# A helical minibinder against a hemerythrin-like protein

The target, a hemerythrin-like domain-containing protein from Pseudomonadota: MNTKDKHMLDYPQVALAFMNHDHAEFIEMREQLLAALAKEGTTAEVDALLDRLLEHTRTHFGEEERQMREAQFPPYPMHKGEHDRVLTEMEGRVAEWKQGRDAEALRNWMDKAVGDWFVNHVGMMDFVTARFIAATQS

The starting binder, 64 residues long: NKLRGFFKMFKNAVIEHYGIEDPSEVEDKFDEILEKVEDGELTLDEAFDELVELWLELKEEYEQ

Co-folded model of the target and the binder:
């Protein structure tokens, strides 16, 4: 049986080192959260992981957006719009978890919706964005 | 198809950003890159390199 596959995501490295670092941290926190949900971890443990993940995402998106503005990246409004949509969705899901403690709903969202979004966003939008920014810095 | 959608959105964003009134040449270049990916002539990574180069040419032309 292949031991590497549970919740693993296949996504590319991009041209900016800080993004690669932040992407790996996001995935690590996602895996910790999924593991905590699988073992029926405490609500306090899940709350802490979700709060960390949300704050990590805010910080990561903010730095990406700052660098996009500096580079005058043409698709900035589109990329920021996706960031804003994702943060709103994450905030809503955190609130739903804290209100209803529905572990299955949170697990399904973090596993499928977030995982699928991450792979697509990193592999296309972030990939192109990082290349453009790197080209302007050199 | 997500790839086609992405190329279309990126192309439109670039045209809008620079206010290109006659975008036919730029559109042809974007479409050509997409065709090459779909035909297997370019990998996605190579196509993104070409998109960046096209964008840098436009940036030099349209920015002060």
């Amino acid at each position: 049986m292949n031991t590497k596959d549970k919740h693993m995501l296949d996504y590319p490295q991009v041209a900016l080192a800080f993004m690669n670092h932040d992407h790996a941290e996001f995935i690590e926190m996602r895996e910790q959260l999924l593991a905590a949900l699988a073992k029926e971890g405490t609500t306090a443990e899940v709350d802490a992981l979700l709060d960390r993940l949300l704050e990590h995402t805010r910080t990561h998106f903010g730095e990406e957006e700052r660098q996009m503005r500096e580079a005058q990246f043409p698709p900035y409004p589109m990329h920021k719009g996706e960031h804003d949509r994702v943060l709103t969705e994450m905030e809503g899901r955190v609130a739903e978890w804290k209100q209803g403690r529905d572990a299955e709903a949170l697990r399904n969202w973090m596993d499928k919706a977030v995982g699928d979004w991450f792979v697509n966003h990193v592999g296309m939008m972030d990939f192109v964005t990082a290349r453009f920014i790197a080209a302007t810095q050199s | 198809n997500k790839l086609r959608g992405f190329f279309k959105m990126f192309k439109n964003a670039v045209i809008e950003h620079y206010g290109i009134e006659d975008p036919s040449e730029v559109e042809d270049k974007f479409d050509e890159i997409l065709e090459k990916v779909e035909d297997g002539e370019l990998t996605l990574d190579e196509a993104f390199d070409e998109l960046v180069e096209l964008w840098l040419e436009l940036k030099e032309e349209y920015e002060q």

The site on the target had two parts. One was a largely hydrophobic helical face bearing Met124, Met125, Phe127, Val128 and Phe132, with Arg131 alongside. The other was a loop containing Pro74 and Pro75, followed by Met78. The binder lay across both with helices 1 and 3. Residues numbered above 64 are always the target's.

All the structures and binding outcomes here were computed, and none was measured. Each design changed the incumbent, meaning the best binder so far, and was compared with it.

## Helix 3 and the target's helical face

The first design was p.Ala13Leu + p.Trp55Tyr + p.Glu63Gln. Binder Ala13 had rested on target Pro75, Trp55 had packed against Pro74, Phe132 and Thr136, and Glu63 had grazed Gln72. Engineered into the incumbent, these changes greatly loosened predicted binding. No reliable docked arrangement emerged. Tyrosine may have fitted the tryptophan's mostly nonpolar space poorly, but its effect could not be separated from the other two.

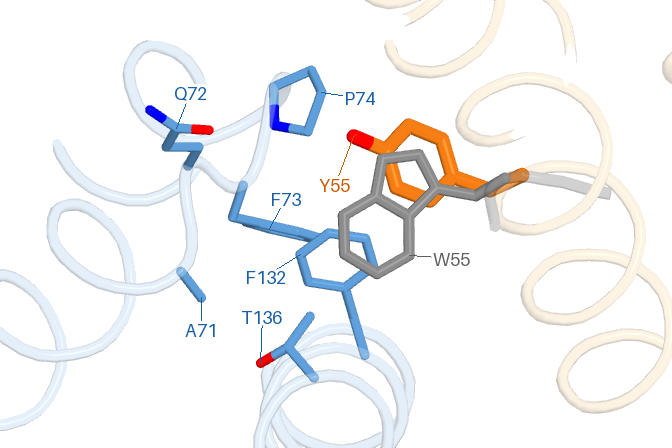
The p.Trp55Tyr change near target Pro74, Phe132 and Thr136, with the old side chain gray, the new one orange and target residues blue. Dashes in these pictures mark polar contacts in a single prediction; only those that persist from model to model count as bonds in the text.

Next, p.Asp49Val replaced an aspartate that lay against target Arg131 and formed a salt bridge with it. With valine there, predicted binding came out weaker than for the incumbent. The binder took up a different pose, with Val49 against Met124 and Val128. The charge pair had probably helped set the position of helix 3, and hydrophobic contact did not make up for it.

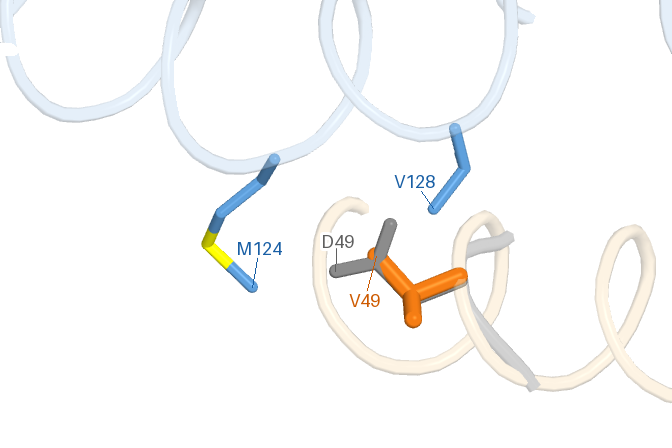
The p.Asp49Val change with target Met124 and Val128, the earlier binder superposed on the variant's pose.

In p.Lys2Gln + p.Phe10Val + p.Phe48Asn, the outgoing lysine had touched target Asn120. Phe10 had covered Pro75 and Val128, and Phe48 had covered Met124, Phe127 and Val128. Carrying these changes, the modelled complex appeared less stable than the incumbent's. Gln2 only brushed Asn120 and Met124, and Val10 scarcely reached Met78. Asn48 kept Phe127 and hydrogen-bonded to the Gly123 backbone, while smaller contacts shifted along helix 3. One hydrogen bond was probably poor compensation for two aromatic rings.

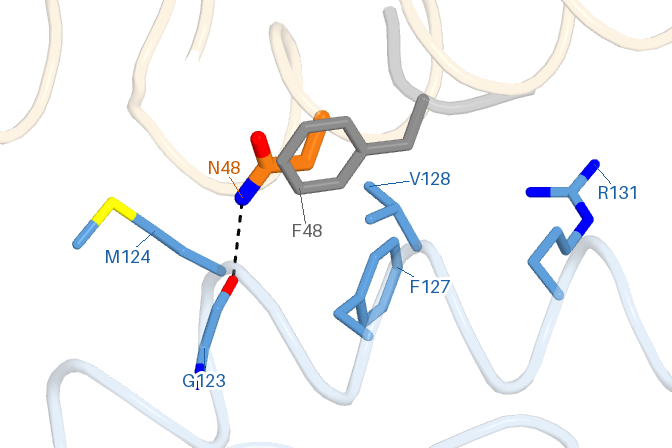
The p.Phe48Asn change among target Gly123, Met124, Phe127, Val128 and Arg131.

The single change p.Leu51Gly concerned a helix 3 leucine with no consistent target contact. It severely compromised predicted affinity, and the binder could not be placed with confidence. Interface contacts did not explain this. Glycine favors helices poorly and leaves a cavity where leucine was packed, so the binder's own fold may have suffered.

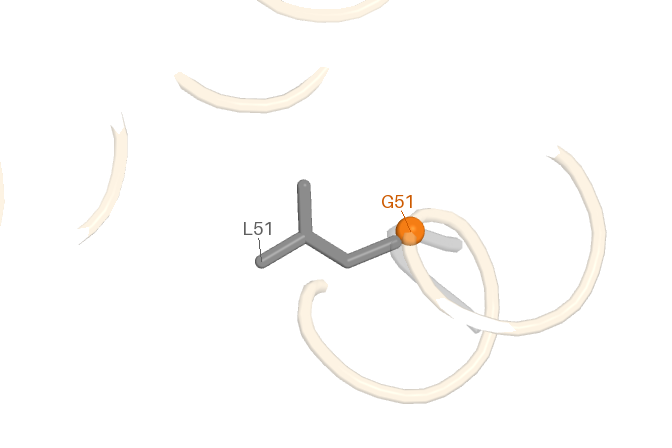
The p.Leu51Gly change, with no target residue near enough to be drawn.

Then came p.Phe10Arg + p.Tyr18Phe + p.Asp45Glu, at residues that had met target Pro75 and Val128, Pro74, and Phe127, respectively. Once these changes were made, the predicted interaction was badly undermined, leaving no trustworthy pose. Two of them were conservative, so I suspected the arginine, which brought a charge to a nonpolar patch. No design tested it alone.

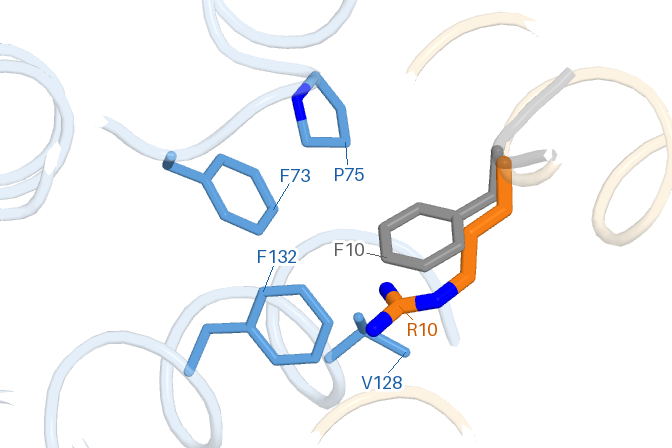
The p.Phe10Arg change near target Phe73, Pro75, Val128 and Phe132, the variant superposed on the earlier design's pose.

Further along helix 3, p.Leu56Glu replaced a leucine resting on target Ala135. Against the incumbent, this variant lost on predicted affinity. Glu56 made only glancing contact with Ala135, whose methyl group presumably offered a carboxylate nothing in return for shedding water.

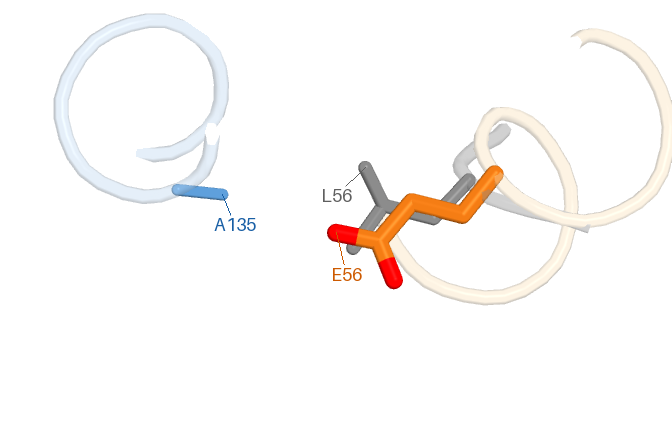
The p.Leu56Glu change beside target Ala135.

The change p.Phe48Asp addressed, by itself, the ring lying on target Met124, Phe127 and Val128. Introduced into the incumbent, it loosened predicted binding drastically, and no convincing complex formed. It probably both emptied a hydrophobic contact and placed a charge against it, consistent with the earlier design containing Asn48.

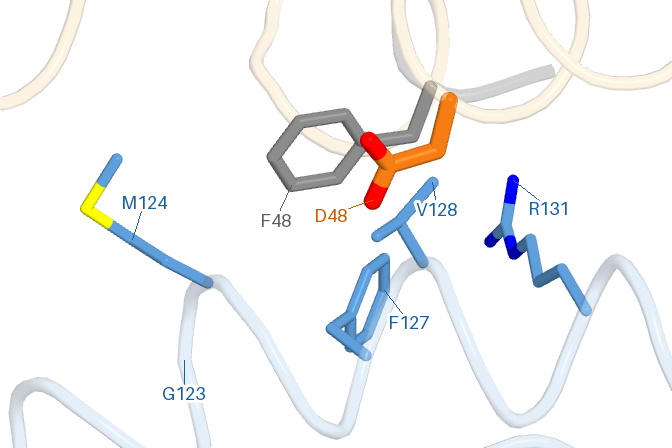
The p.Phe48Asp change among target Gly123, Met124, Phe127, Val128 and Arg131.

## The rim around Met78 and Thr136

The design p.Ala13Leu + p.Leu56Asp + p.Lys59Arg altered the residues on target Pro75 and Ala135, plus a lysine that lightly touched Ala71, Gln72 and Thr136. With these changes, predicted binding came out much weaker than for the incumbent, and the docking was uncertain. Asp56 was a plausible cause, since glutamate there had already been unfavorable and aspartate is also a poor helix former.

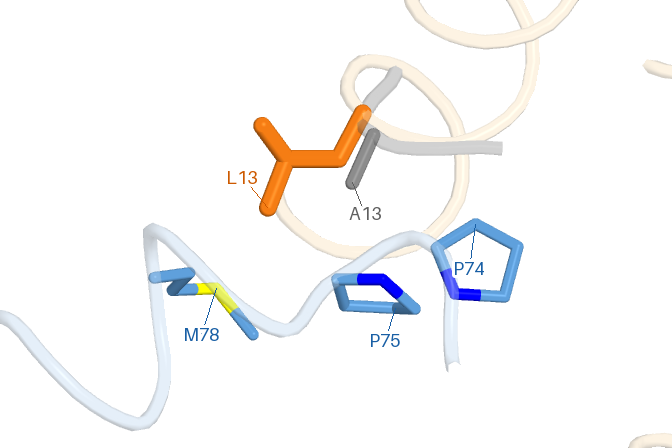
The p.Ala13Leu change near target Pro74, Pro75 and Met78.

In p.Met9Lys + p.Asp49Gly + p.Leu51Arg, the methionine had packed against target Met78, the aspartate had paired with Arg131, and the leucine had no lasting target contact. Carrying this set, the modelled complex appeared far less stable, with no dependable pose. It removed the salt bridge and disturbed Leu51, at two positions already sensitive to single changes, so it said little about Lys9.

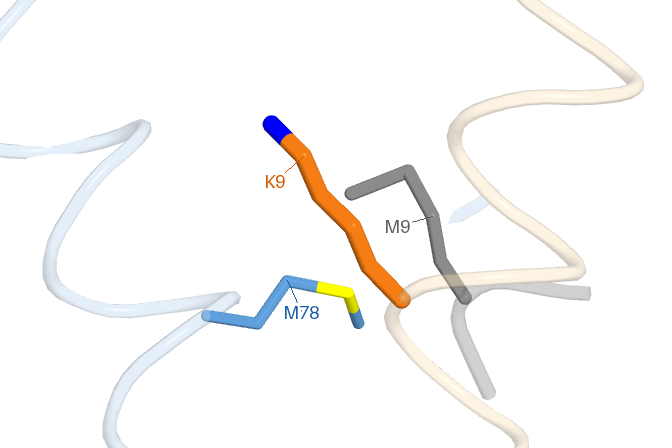
The p.Met9Lys change beside target Met78.

The combination p.Lys2Met + p.Met9Lys + p.Lys59Arg acted on the contacts with target Asn120 and Met78 and the faint ones around Thr136. It boosted predicted affinity and became the incumbent. Met2 packed on Met124 as well as Asn120, and Arg59 settled against Thr136. Lys9 retained Met78, presumably through its aliphatic stem, and binder Phe10 now reached Met78 too. Extra nonpolar coverage may have helped, though no single change could be credited. Lys9 and Arg59, both seen in weaker designs, were evidently acceptable in this company.

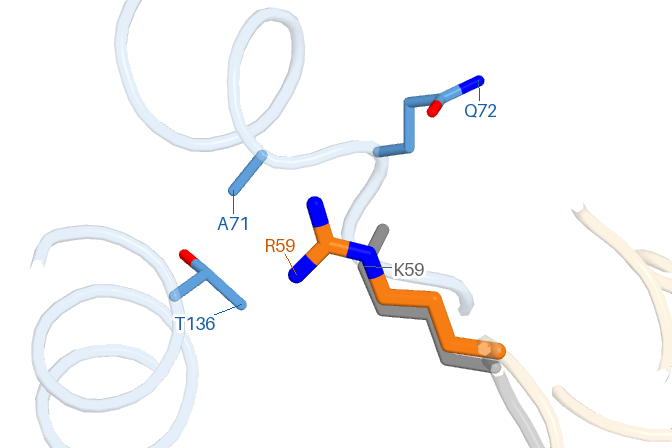
The p.Lys59Arg change near target Ala71, Gln72 and Thr136.

On that background, p.Val14Arg + p.Leu56Ile + p.Glu63Val changed three residues with only marginal contacts: Val14 with target Pro74, Leu56 with Ala135 and Thr136, and Glu63 with Gln72. Once they were made, the predicted interaction was heavily undermined. Arg14 and Val63 stayed marginal, while Ile56 and Arg59 packed on Phe132. Ala13 moved from Pro75 to Met78, Phe10 lost Val128, and Asp45 lost Phe127. Changes at the edge had apparently unseated more central contacts.

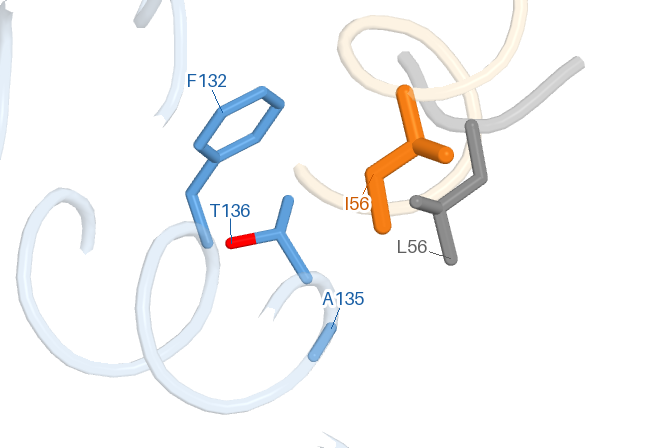
The p.Leu56Ile change near target Phe132, Ala135 and Thr136.

Next was p.His17Glu + p.Leu44Phe + p.Arg59His. His17 had lain on target Pro74, Leu44 had skimmed Gly123, and Arg59 had packed on Thr136. Against the incumbent, the variant lost heavily on predicted affinity and had no well-defined pose. A carboxylate beside proline, crowding near Gly123 or the shorter reach of His59 could each have contributed.

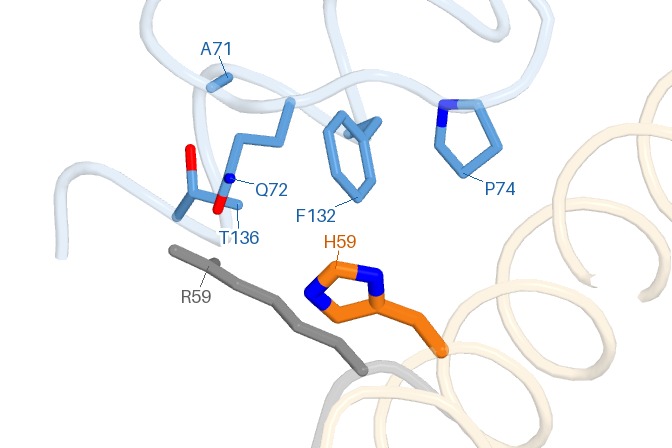
The p.Arg59His change near target Ala71, Gln72, Pro74, Phe132 and Thr136.

## Around Gly123 and Phe127

In p.Leu3Ile + p.Asp39Ser + p.Asp45Gln, Leu3 had just reached target Met124, and Asp39, in helix 2, had no regular target contact. In this incumbent, Asp45 had packed on Phe127 and engaged Arg131 through a salt bridge and a backbone hydrogen bond. Engineered in together, the changes tightened predicted binding, and this design took over. Gln45 kept Phe127 and hydrogen-bonded to the Gly123 backbone, and binder Leu56 regained Ala135. Ile3 remained marginal and Ser39 stayed off the interface. The glutamine, whose amide can donate to a backbone carbonyl, was the likeliest contributor but was never isolated.

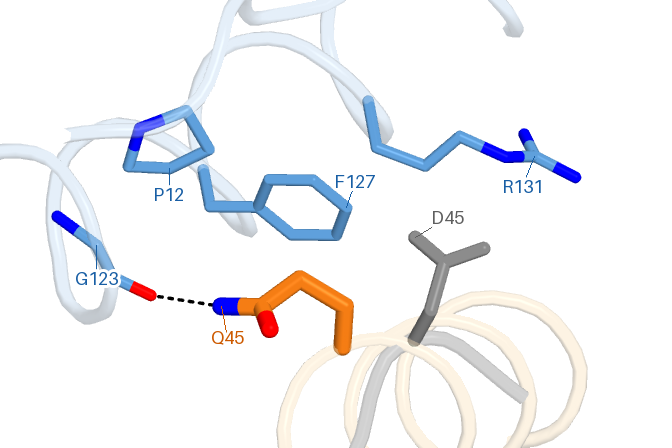
The p.Asp45Gln change with the target's Pro12, Gly123, Phe127 and Arg131.

## The proline loop and its neighbors

The single change p.Trp55Met replaced an indole that by now packed against target Phe73, Pro75, Val128 and Phe132. With methionine, predicted binding came out much stronger, making this the incumbent. Met55 contacted Phe73, Pro74, Pro75 and Phe132. Binder Val14 gained Pro75 and Arg59 hydrogen-bonded to the Ala71 backbone, although Leu56 left Ala135. A slimmer, flexible side chain probably let the binder settle closer to the loop, which a rigid tyrosine might not have allowed.

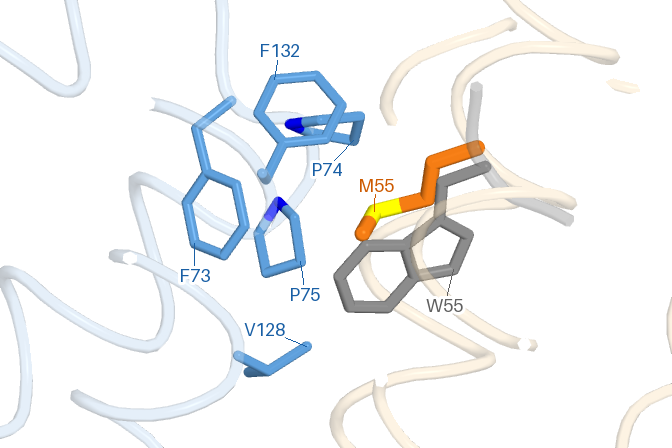
The p.Trp55Met change among target Phe73, Pro74, Pro75, Val128 and Phe132.

Now p.Ala13Leu was tried alone, enlarging the residue on target Pro75. Carrying it, the modelled complex appeared about as stable as the incumbent's, and the change was not kept. Leu13 added Pro77 and Met78, and His17 gained Gln72, but Phe10 lost Met78 and Met125, and Val14 lost Pro75. Gains and losses seemed to cancel. This also suggested that Leu13 had not driven the earlier drops, although the background differed.

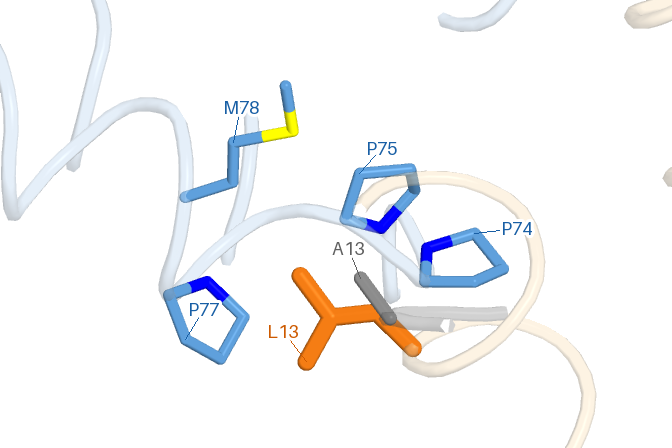
The p.Ala13Leu change near target Pro74, Pro75, Pro77 and Met78.

Along helix 1, p.Phe6Tyr + p.Lys9Leu + p.Tyr18Ile changed a ring lying on target Met78, Met124 and Met125, the lysine on Met78, and the tyrosine on Pro74. The combination sharply compromised predicted affinity. Tyr6 kept the same partners, but Leu9 hardly reached Met78, Ile18 had no persistent contact, and Phe10 lost Met125. Shorter branched side chains perhaps could not span these gaps, and the new hydroxyl may have sat poorly among methionines.

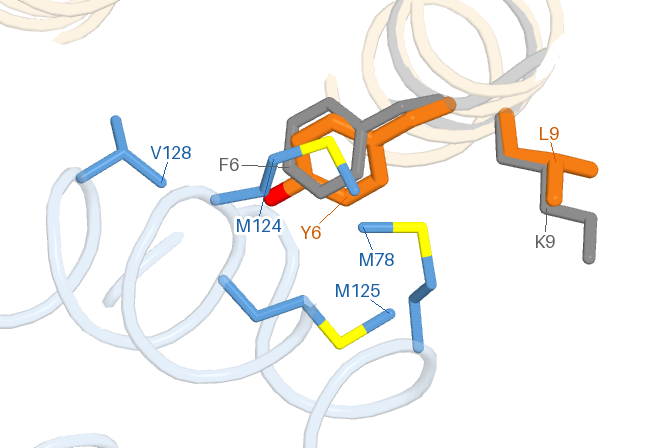
The p.Phe6Tyr and p.Lys9Leu changes near target Met78, Met124, Met125 and Val128.

With p.Ala13Asn, a polar residue replaced the alanine on target Pro75. Once it was made, the predicted interaction was preserved at about the incumbent's level, and the incumbent stayed. Asn13 kept Pro75 and hydrogen-bonded to the Met78 backbone, perhaps only repaying the cost of desolvating its amide.

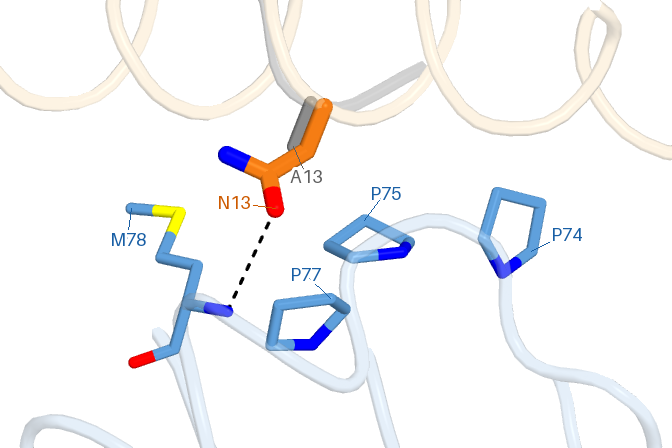
The p.Ala13Asn change near target Pro74, Pro75, Pro77 and Met78.

## What the target wants from a binder

The best design carried p.Lys2Met + p.Leu3Ile + p.Met9Lys + p.Asp39Ser + p.Asp45Gln + p.Trp55Met + p.Lys59Arg. It was predicted to bind far better than the starting binder, through a confidently modelled interface.

Its sequence: NMIRGFFKKFKNAVIEHYGIEDPSEVEDKFDEILEKVESGELTLQEAFDELVELMLELREEYEQ

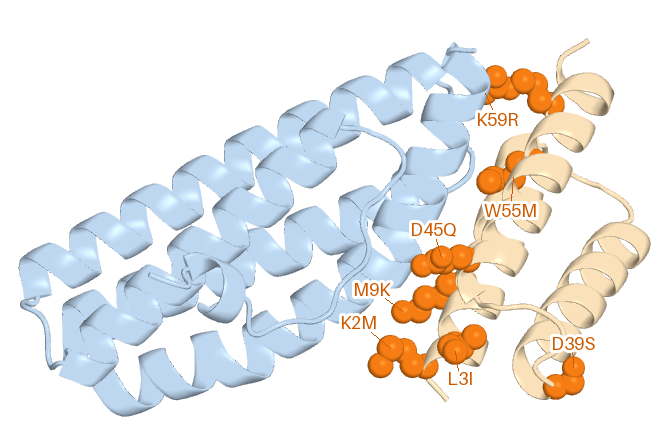
The whole final complex, with the target pale blue, the binder pale orange and side chains differing from the start as orange spheres.

The predictions favored a hydrophobic center, with binder Phe6, Phe10 and Phe48 covering the target's Met78, Met124, Met125, Phe127 and Val128. At position 55, between the proline loop and Phe132, they preferred flexible methionine to tryptophan, the clearest gain from a single change. They also favored Asp49 paired with Arg131, and leucine at 51 and 56.

Around the rim, the favored designs had long side chains, though these arrived in groups: Met2 on Met124, Lys9 on Met78, Gln45 on Phe127, and Arg59 reaching the backbone of Ala71 and Gln72. They retained Val14, His17 and Tyr18 against the prolines, while position 13 accepted alanine, leucine or asparagine.

The predictions argued against acidic residues at 48 or 56, glycine at 51 and losing the salt bridge at 49. Less certainly, they disfavored arginine at 10 or 14 and shorter branched residues at 9 and 18. An added contact was not enough in itself, particularly when it displaced the packing of its neighbors.